# An antibody against an eL8-family ribosomal protein

The antibody covers a mixed surface on this target, an eL8/eL30/eS12/Gadd45 domain protein from Acholeplasmataceae. A short strand leads into a helix, beside a loop rich in basic side chains and a patch of small polar residues.

Target: MEKTSALQVLGLANRANELVLGYDPVLSSIQKNKVKLVLIASDASSKTKDTFSKKCFFYKIEMLVVFTSSELSQALGRKTKIVGIKDQGFGELIKKRIEVK

Starting antibody Fv: VH: QVQLQETGGGLVQPGGSMKISCVTSGFTSIPQDMSWVRQSPGKGLEWVAEITKTPPDTTTYYAPSVKGRFTVSRDDSQNMVYLQMNNLRAEDTGIYYCAQEEEDQEVFEYWGQGTTVTVSS VL: DIVLTQTPLTLPVSPGQRATISCRASQSLIYQGFNYLNWYQQKPGQPPKLLVHAASKLHSGVPARFSGSGSGTDFTLTIHPVEPEDFATYYCQQSVQIPYTFGGGTKLEIK

All structures and binding effects here come from computation rather than measurement. Numbering is sequential along each chain, and each mutant is built on and compared with the best design so far.

## Light-chain CDR1 and the heavy-chain loops

Light-chain Tyr31 rests on target Arg78, Phe34 covers target Asp24, Pro25 and Ser28, and Tyr100 grazes target Lys79. Does light-chain Tyr31Gln + Phe34Glu + Tyr100Phe compromise recognition?

Prediction: Yes, severely, and no reliable pose emerges. Placing glutamate beside target Asp24 may cause repulsion, though no mutation is isolated.

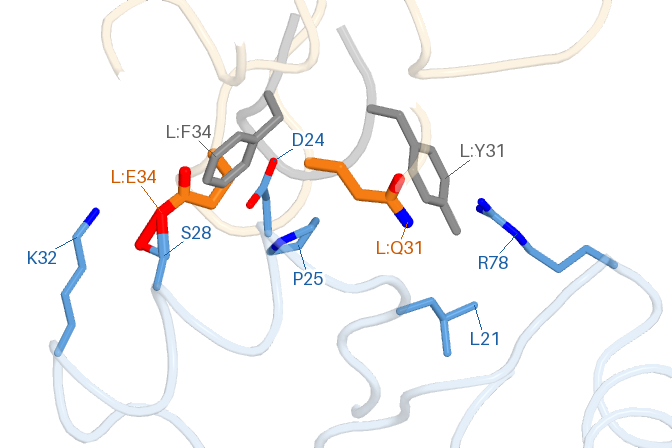
Light-chain Phe34Glu and Tyr31Gln near target Asp24, Pro25 and Arg78, with old side chains gray, new ones orange and target residues blue. Each close-up shows one of several predicted models, with close polar atoms joined by dashes; a bond that most other predictions lack is treated as absent in the text.

Heavy-chain Asp33 forms a salt bridge with target Lys81. Would Asp33Trp tighten or loosen the grip?

Prediction: Loosen it, leaving the pose uncertain. Tryptophan gives up the charge pairing, and its double ring may fit poorly here.

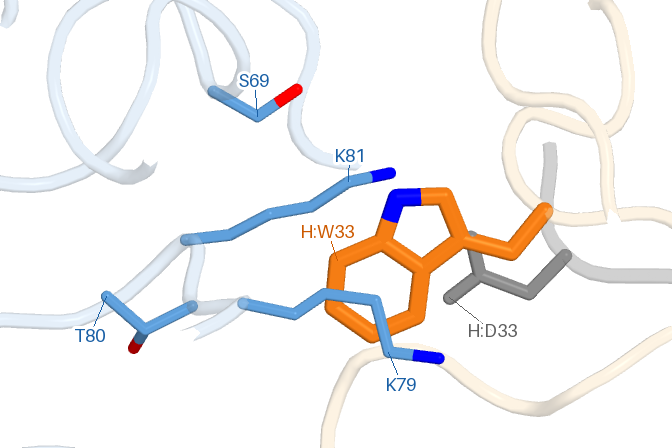
Heavy-chain Asp33Trp near target Lys79 and Lys81.

Heavy-chain Lys53 pairs with target Asp43, while heavy-chain Asp104 hydrogen-bonds to target Thr80, Lys81 and Ile82. Light-chain Gln32 bonds to the backbone of target Leu19 and Leu21. Does heavy-chain Lys53Met + Asp104Thr + light-chain Gln32Leu weaken or strengthen the association?

Prediction: It weakens it greatly, with no dependable pose. Disturbing several polar anchors together is the likely cause.

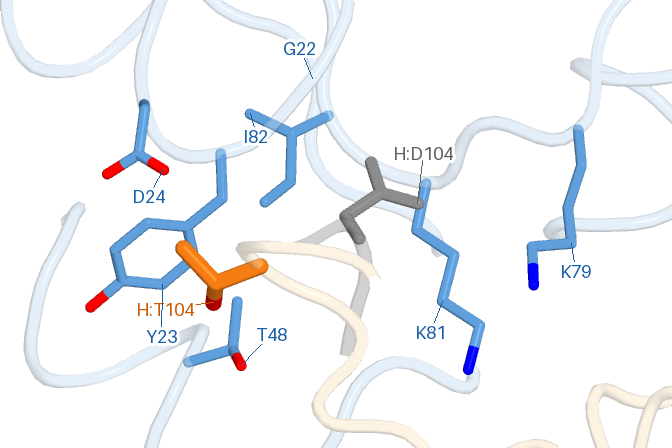
Heavy-chain Asp104Thr, laid onto the earlier pose, near target Tyr23, Lys81 and Ile82.

Heavy-chain Asp33 and Glu103 pair with target Lys81, Glu103 also bonds to target Ser45 and Thr48, and heavy-chain Glu106 lies against target Lys79. Does Asp33Met + Glu103Gly + Glu106Ser make the antibody stickier?

Prediction: No, less sticky, and its placement is unclear. Glycine cannot reproduce glutamate's bonds, but any of these mutations could contribute.

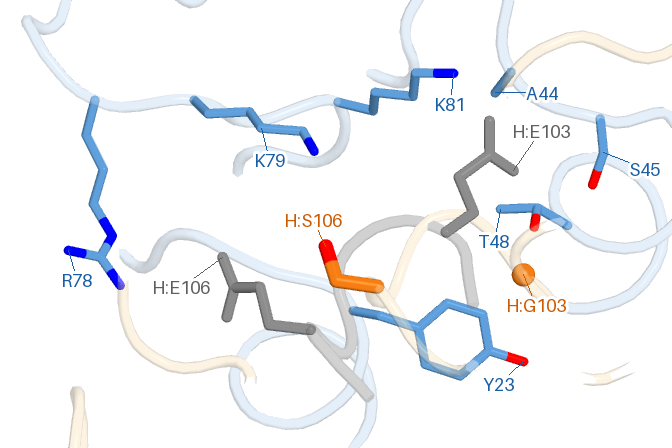
Heavy-chain Glu103Gly and Glu106Ser near target Ser45, Thr48, Lys79 and Lys81.

## The light chain along the helix and strand

Light-chain Phe34 sits on target Asp24, Pro25 and Ser28. Would dropping Phe34Tyr from the panel mean missing a better binder?

Prediction: No, binding declines sharply and the model finds no convincing pose. The site may have little room for an added hydroxyl.

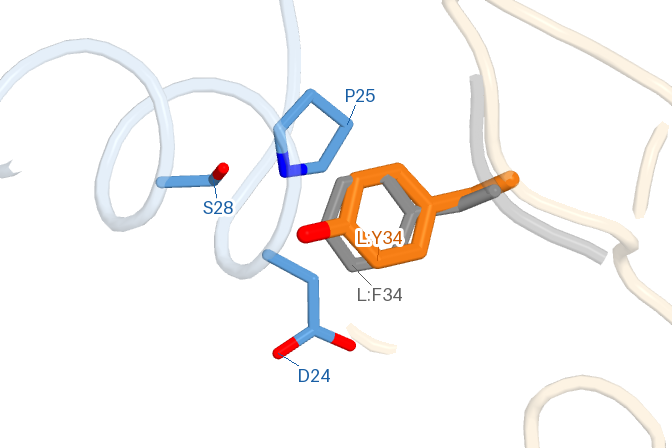
Light-chain Phe34Tyr beside target Asp24, Pro25 and Ser28.

Light-chain Lys57 forms a salt bridge with target Asp24, and light-chain Val96 brushes target Arg78. Does Lys57Trp + Val96Gln compromise recognition?

Prediction: Yes, and the pose becomes unreliable. Trading a complementary charge for a bulky ring may be responsible, although the mutations are not separated.

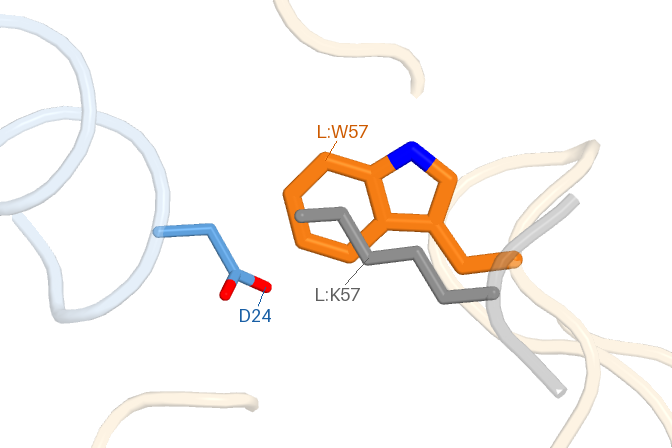
Light-chain Lys57Trp beside target Asp24.

Light-chain Gln32 bonds to the target strand and packs against target Val20 and Pro25. Would Gln32Leu alone tighten or loosen the grip?

Prediction: Loosen it, with no trustworthy pose. Leucine's side chain cannot hydrogen-bond, so it probably leaves the backbone of target Leu19 and Leu21 without a partner.

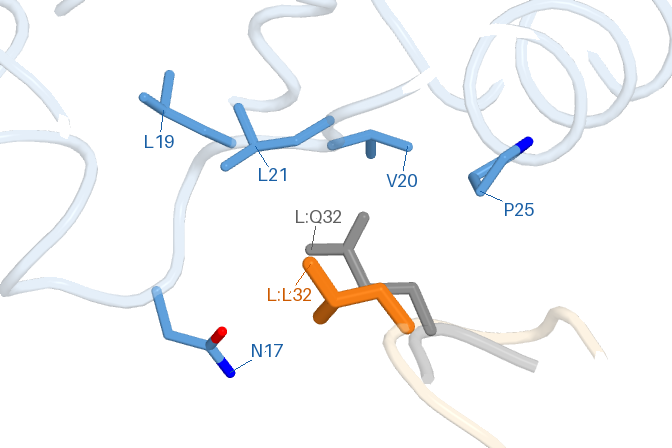
Light-chain Gln32Leu, laid onto the earlier pose, near target Leu19, Val20 and Leu21.

Light-chain Tyr31 leans on target Arg78. Does Tyr31Asn weaken or strengthen the association?

Prediction: Neither, so the starting design stays. Asparagine only skims target Arg78, and light-chain Gln32 gains packing on target Leu21 while losing its bond to Leu19. The ring seems dispensable in this setting.

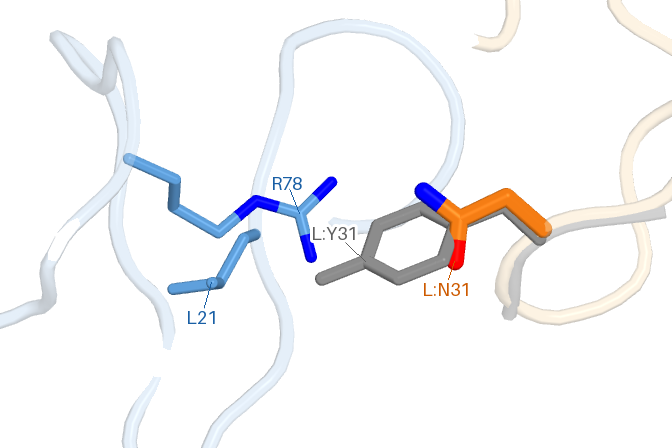
Light-chain Tyr31Asn near target Leu21 and Arg78.

## Around the basic loop and the polar patch

Heavy-chain Glu106, in CDR3, lies against target Lys79. Does Glu106Phe make the antibody stickier?

Prediction: Yes, stickier, and the mutation is carried forward. Phenylalanine also packs against target Lys79, where a ring may suit the lysine's hydrocarbon stem and positive tip. The gain comes despite light-chain Lys57 losing its salt bridge to target Asp24.

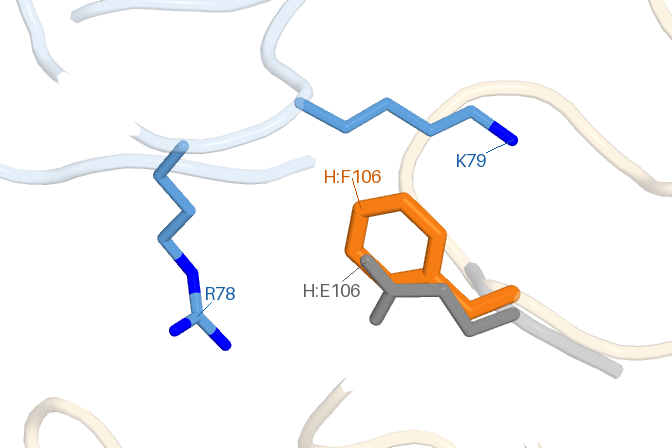
Heavy-chain Glu106Phe near target Arg78 and Lys79.

Light-chain Tyr31 now touches target Leu21 and Arg78, and the backbone of light-chain Val96 bonds to that arginine. Would skipping Tyr31Phe + Val96Asn mean missing a better binder?

Prediction: Yes, it binds better, and both mutations are kept. Phenylalanine preserves the packing, while asparagine offers target Arg78 a side-chain hydrogen bond. That bond may help, but the credit belongs to the pair.

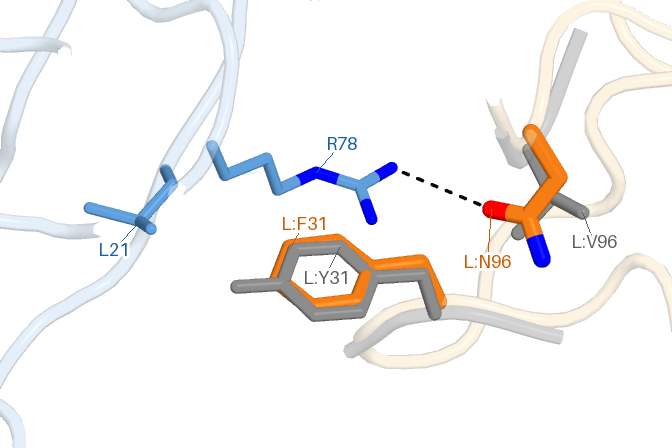
Light-chain Tyr31Phe and Val96Asn near target Leu21 and Arg78.

Heavy-chain Lys53 packs against target Asp43 and forms a salt bridge with it. Does Lys53Ile compromise recognition?

Prediction: Yes, badly. Isoleucine makes only glancing contact with target Asp43, Ser69 and Lys81, and heavy-chain Glu102 loses its salt bridge to target Lys47. A branched, nonpolar side chain probably suits this polar patch poorly.

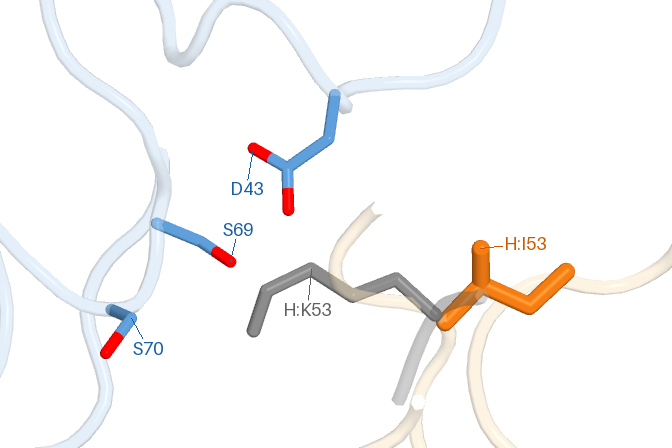
Heavy-chain Lys53Ile near target Asp43, Ser69 and Ser70.

Heavy-chain Asp33 pairs with target Lys81, heavy-chain Thr54 has no lasting target contact, and light-chain Lys57 just reaches target Asp24. Would heavy-chain Asp33Tyr + Thr54Ser + light-chain Lys57Arg tighten or loosen the grip?

Prediction: Tighten it, and all three are carried forward. Tyrosine packs against target Lys79 and Lys81, serine bonds to target Asp43, Ser69 and the Ser70 backbone, and arginine restores the salt bridge to target Asp24. Their shares are unknown, but position 33 evidently need not be acidic in this combination.

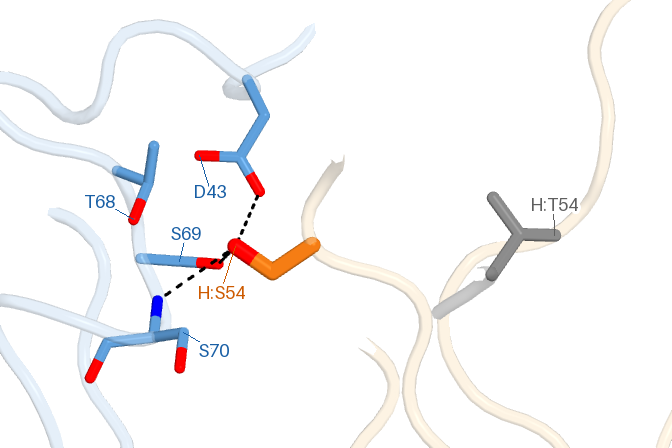
Heavy-chain Thr54Ser near target Asp43, Ser69 and Ser70, with the old binder laid onto the new pose.

## Light-chain CDR1 and the CDR3 loops

Light-chain Phe34 still covers target Asp24, Pro25 and Ser28. In this updated antibody, does Phe34Tyr weaken or strengthen the association?

Prediction: It again weakens it greatly. Tyrosine keeps contact with target Asp24 and Pro25 but loses Ser28. The hydroxyl may displace the ring, though so small a contact change hardly explains so large a loss.

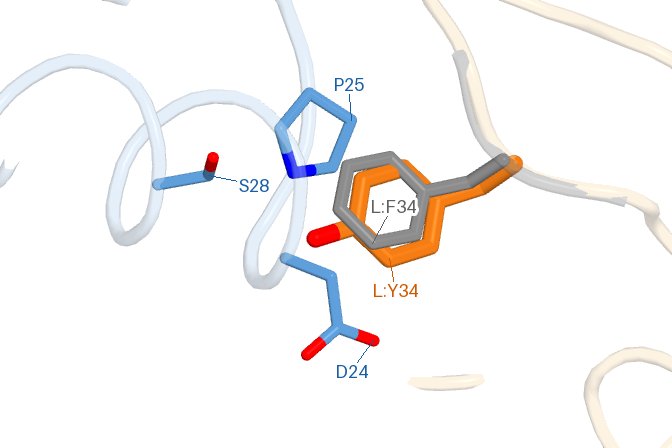
Light-chain Phe34Tyr against target Asp24, Pro25 and Ser28.

Near light-chain Phe34 on the target helix, light-chain Tyr36 lightly touches target Pro25 and Arg78. Does Phe34Met + Tyr36Arg make the antibody stickier?

Prediction: No, far less sticky, with no settled pose. Methionine lacks the flat ring, and the new arginine may repel target Arg78. Either could matter.

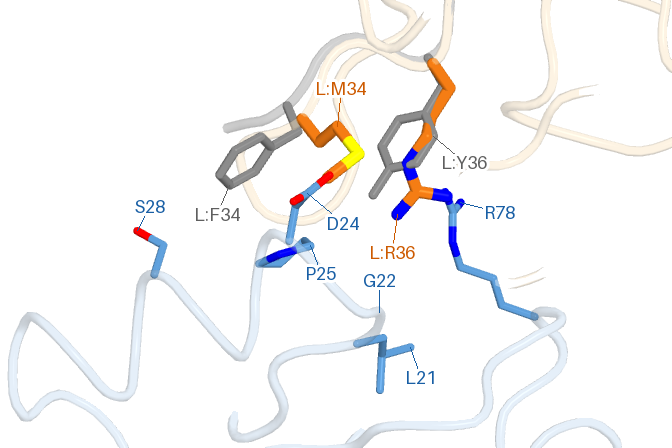
Light-chain Phe34Met and Tyr36Arg, laid onto the earlier pose, near target Pro25, Ser28 and Arg78.

Heavy-chain Glu101 forms a salt bridge with target Lys79. Would leaving out Glu101Arg mean missing a better binder?

Prediction: No, binding falls steeply and no credible pose remains. Reversing the charge probably turns attraction into repulsion.

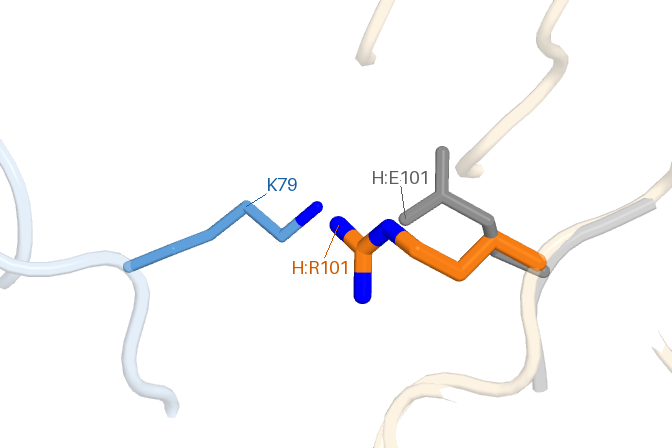
Heavy-chain Glu101Arg, laid onto the earlier pose, beside target Lys79.

Heavy-chain Gln105 now hydrogen-bonds to target Asp24. Does Gln105His compromise recognition?

Prediction: No, recognition improves, and the mutation is kept. Histidine retains the bond and adds packing against target Tyr23, so a polar ring appears to serve both neighbours.

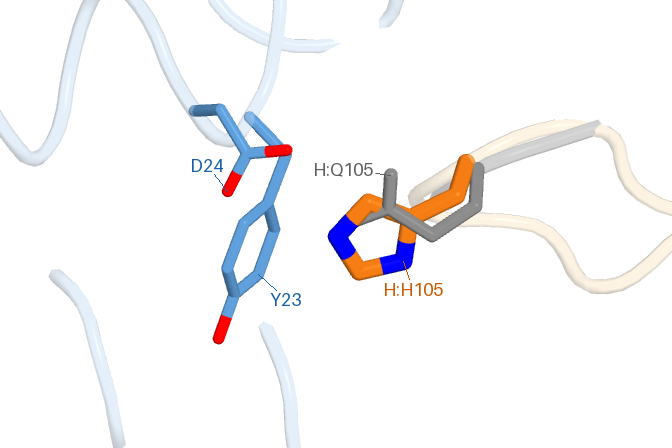
Heavy-chain Gln105His beside target Tyr23 and Asp24.

Light-chain Asn96 bonds to target Arg78 through both backbone and side chain. Would Asn96Thr tighten or loosen the grip?

Prediction: Loosen it. Only the backbone bond survives, and heavy-chain Glu103 loses its bond to target Thr48. Threonine is probably too short to replace the amide, which supports a role for asparagine here.

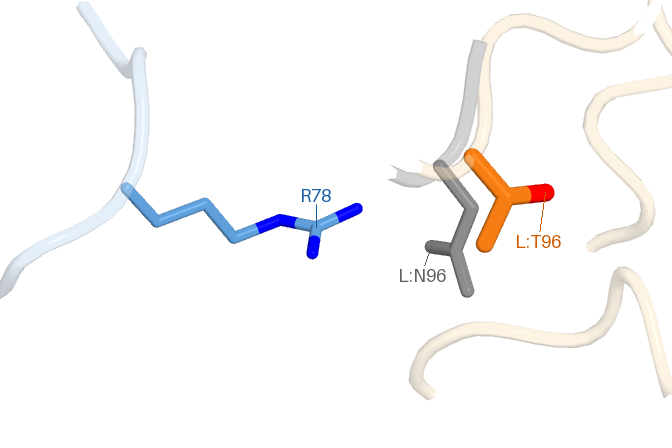
Light-chain Asn96Thr beside target Arg78.

## The whole interface

The best design overall carries heavy-chain Asp33Tyr + Thr54Ser + Gln105His + Glu106Phe and light-chain Tyr31Phe + Lys57Arg + Val96Asn. It is predicted to bind far better than the start, with a confidently modelled interface.

Final antibody Fv: VH: QVQLQETGGGLVQPGGSMKISCVTSGFTSIPQYMSWVRQSPGKGLEWVAEITKSPPDTTTYYAPSVKGRFTVSRDDSQNMVYLQMNNLRAEDTGIYYCAQEEEDHFVFEYWGQGTTVTVSS VL: DIVLTQTPLTLPVSPGQRATISCRASQSLIFQGFNYLNWYQQKPGQPPKLLVHAASRLHSGVPARFSGSGSGTDFTLTIHPVEPEDFATYYCQQSNQIPYTFGGGTKLEIK

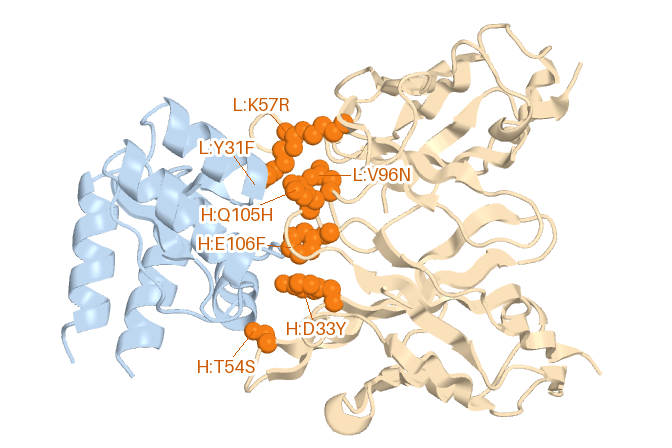
The final complex, with the target pale blue, the antibody pale orange and side chains that differ from the start as orange spheres.

Around the target's basic loop, the predictions favor acids alongside rings. Heavy-chain Glu50 and Glu101 pair with target Lys79, heavy-chain Glu103 pairs with target Lys81, and heavy-chain Tyr33 and Phe106 supply packing. Target Arg78 is best served by an amide at light-chain 96.

Along the helix and strand, they favor phenylalanine at light-chain 34, glutamine at light-chain 32 and histidine at heavy-chain 105. A positive side chain at light-chain 57 complements target Asp24, and serine at heavy-chain 54 fits the patch around target Asp43; both were varied only in combinations.

The predictions argue against tyrosine at light-chain 34, tryptophan at heavy-chain 33 and a positive charge at heavy-chain 101. They also disfavor nonpolar replacements for light-chain Gln32 or heavy-chain Lys53, even though that lysine shows no steady target contact in the final model.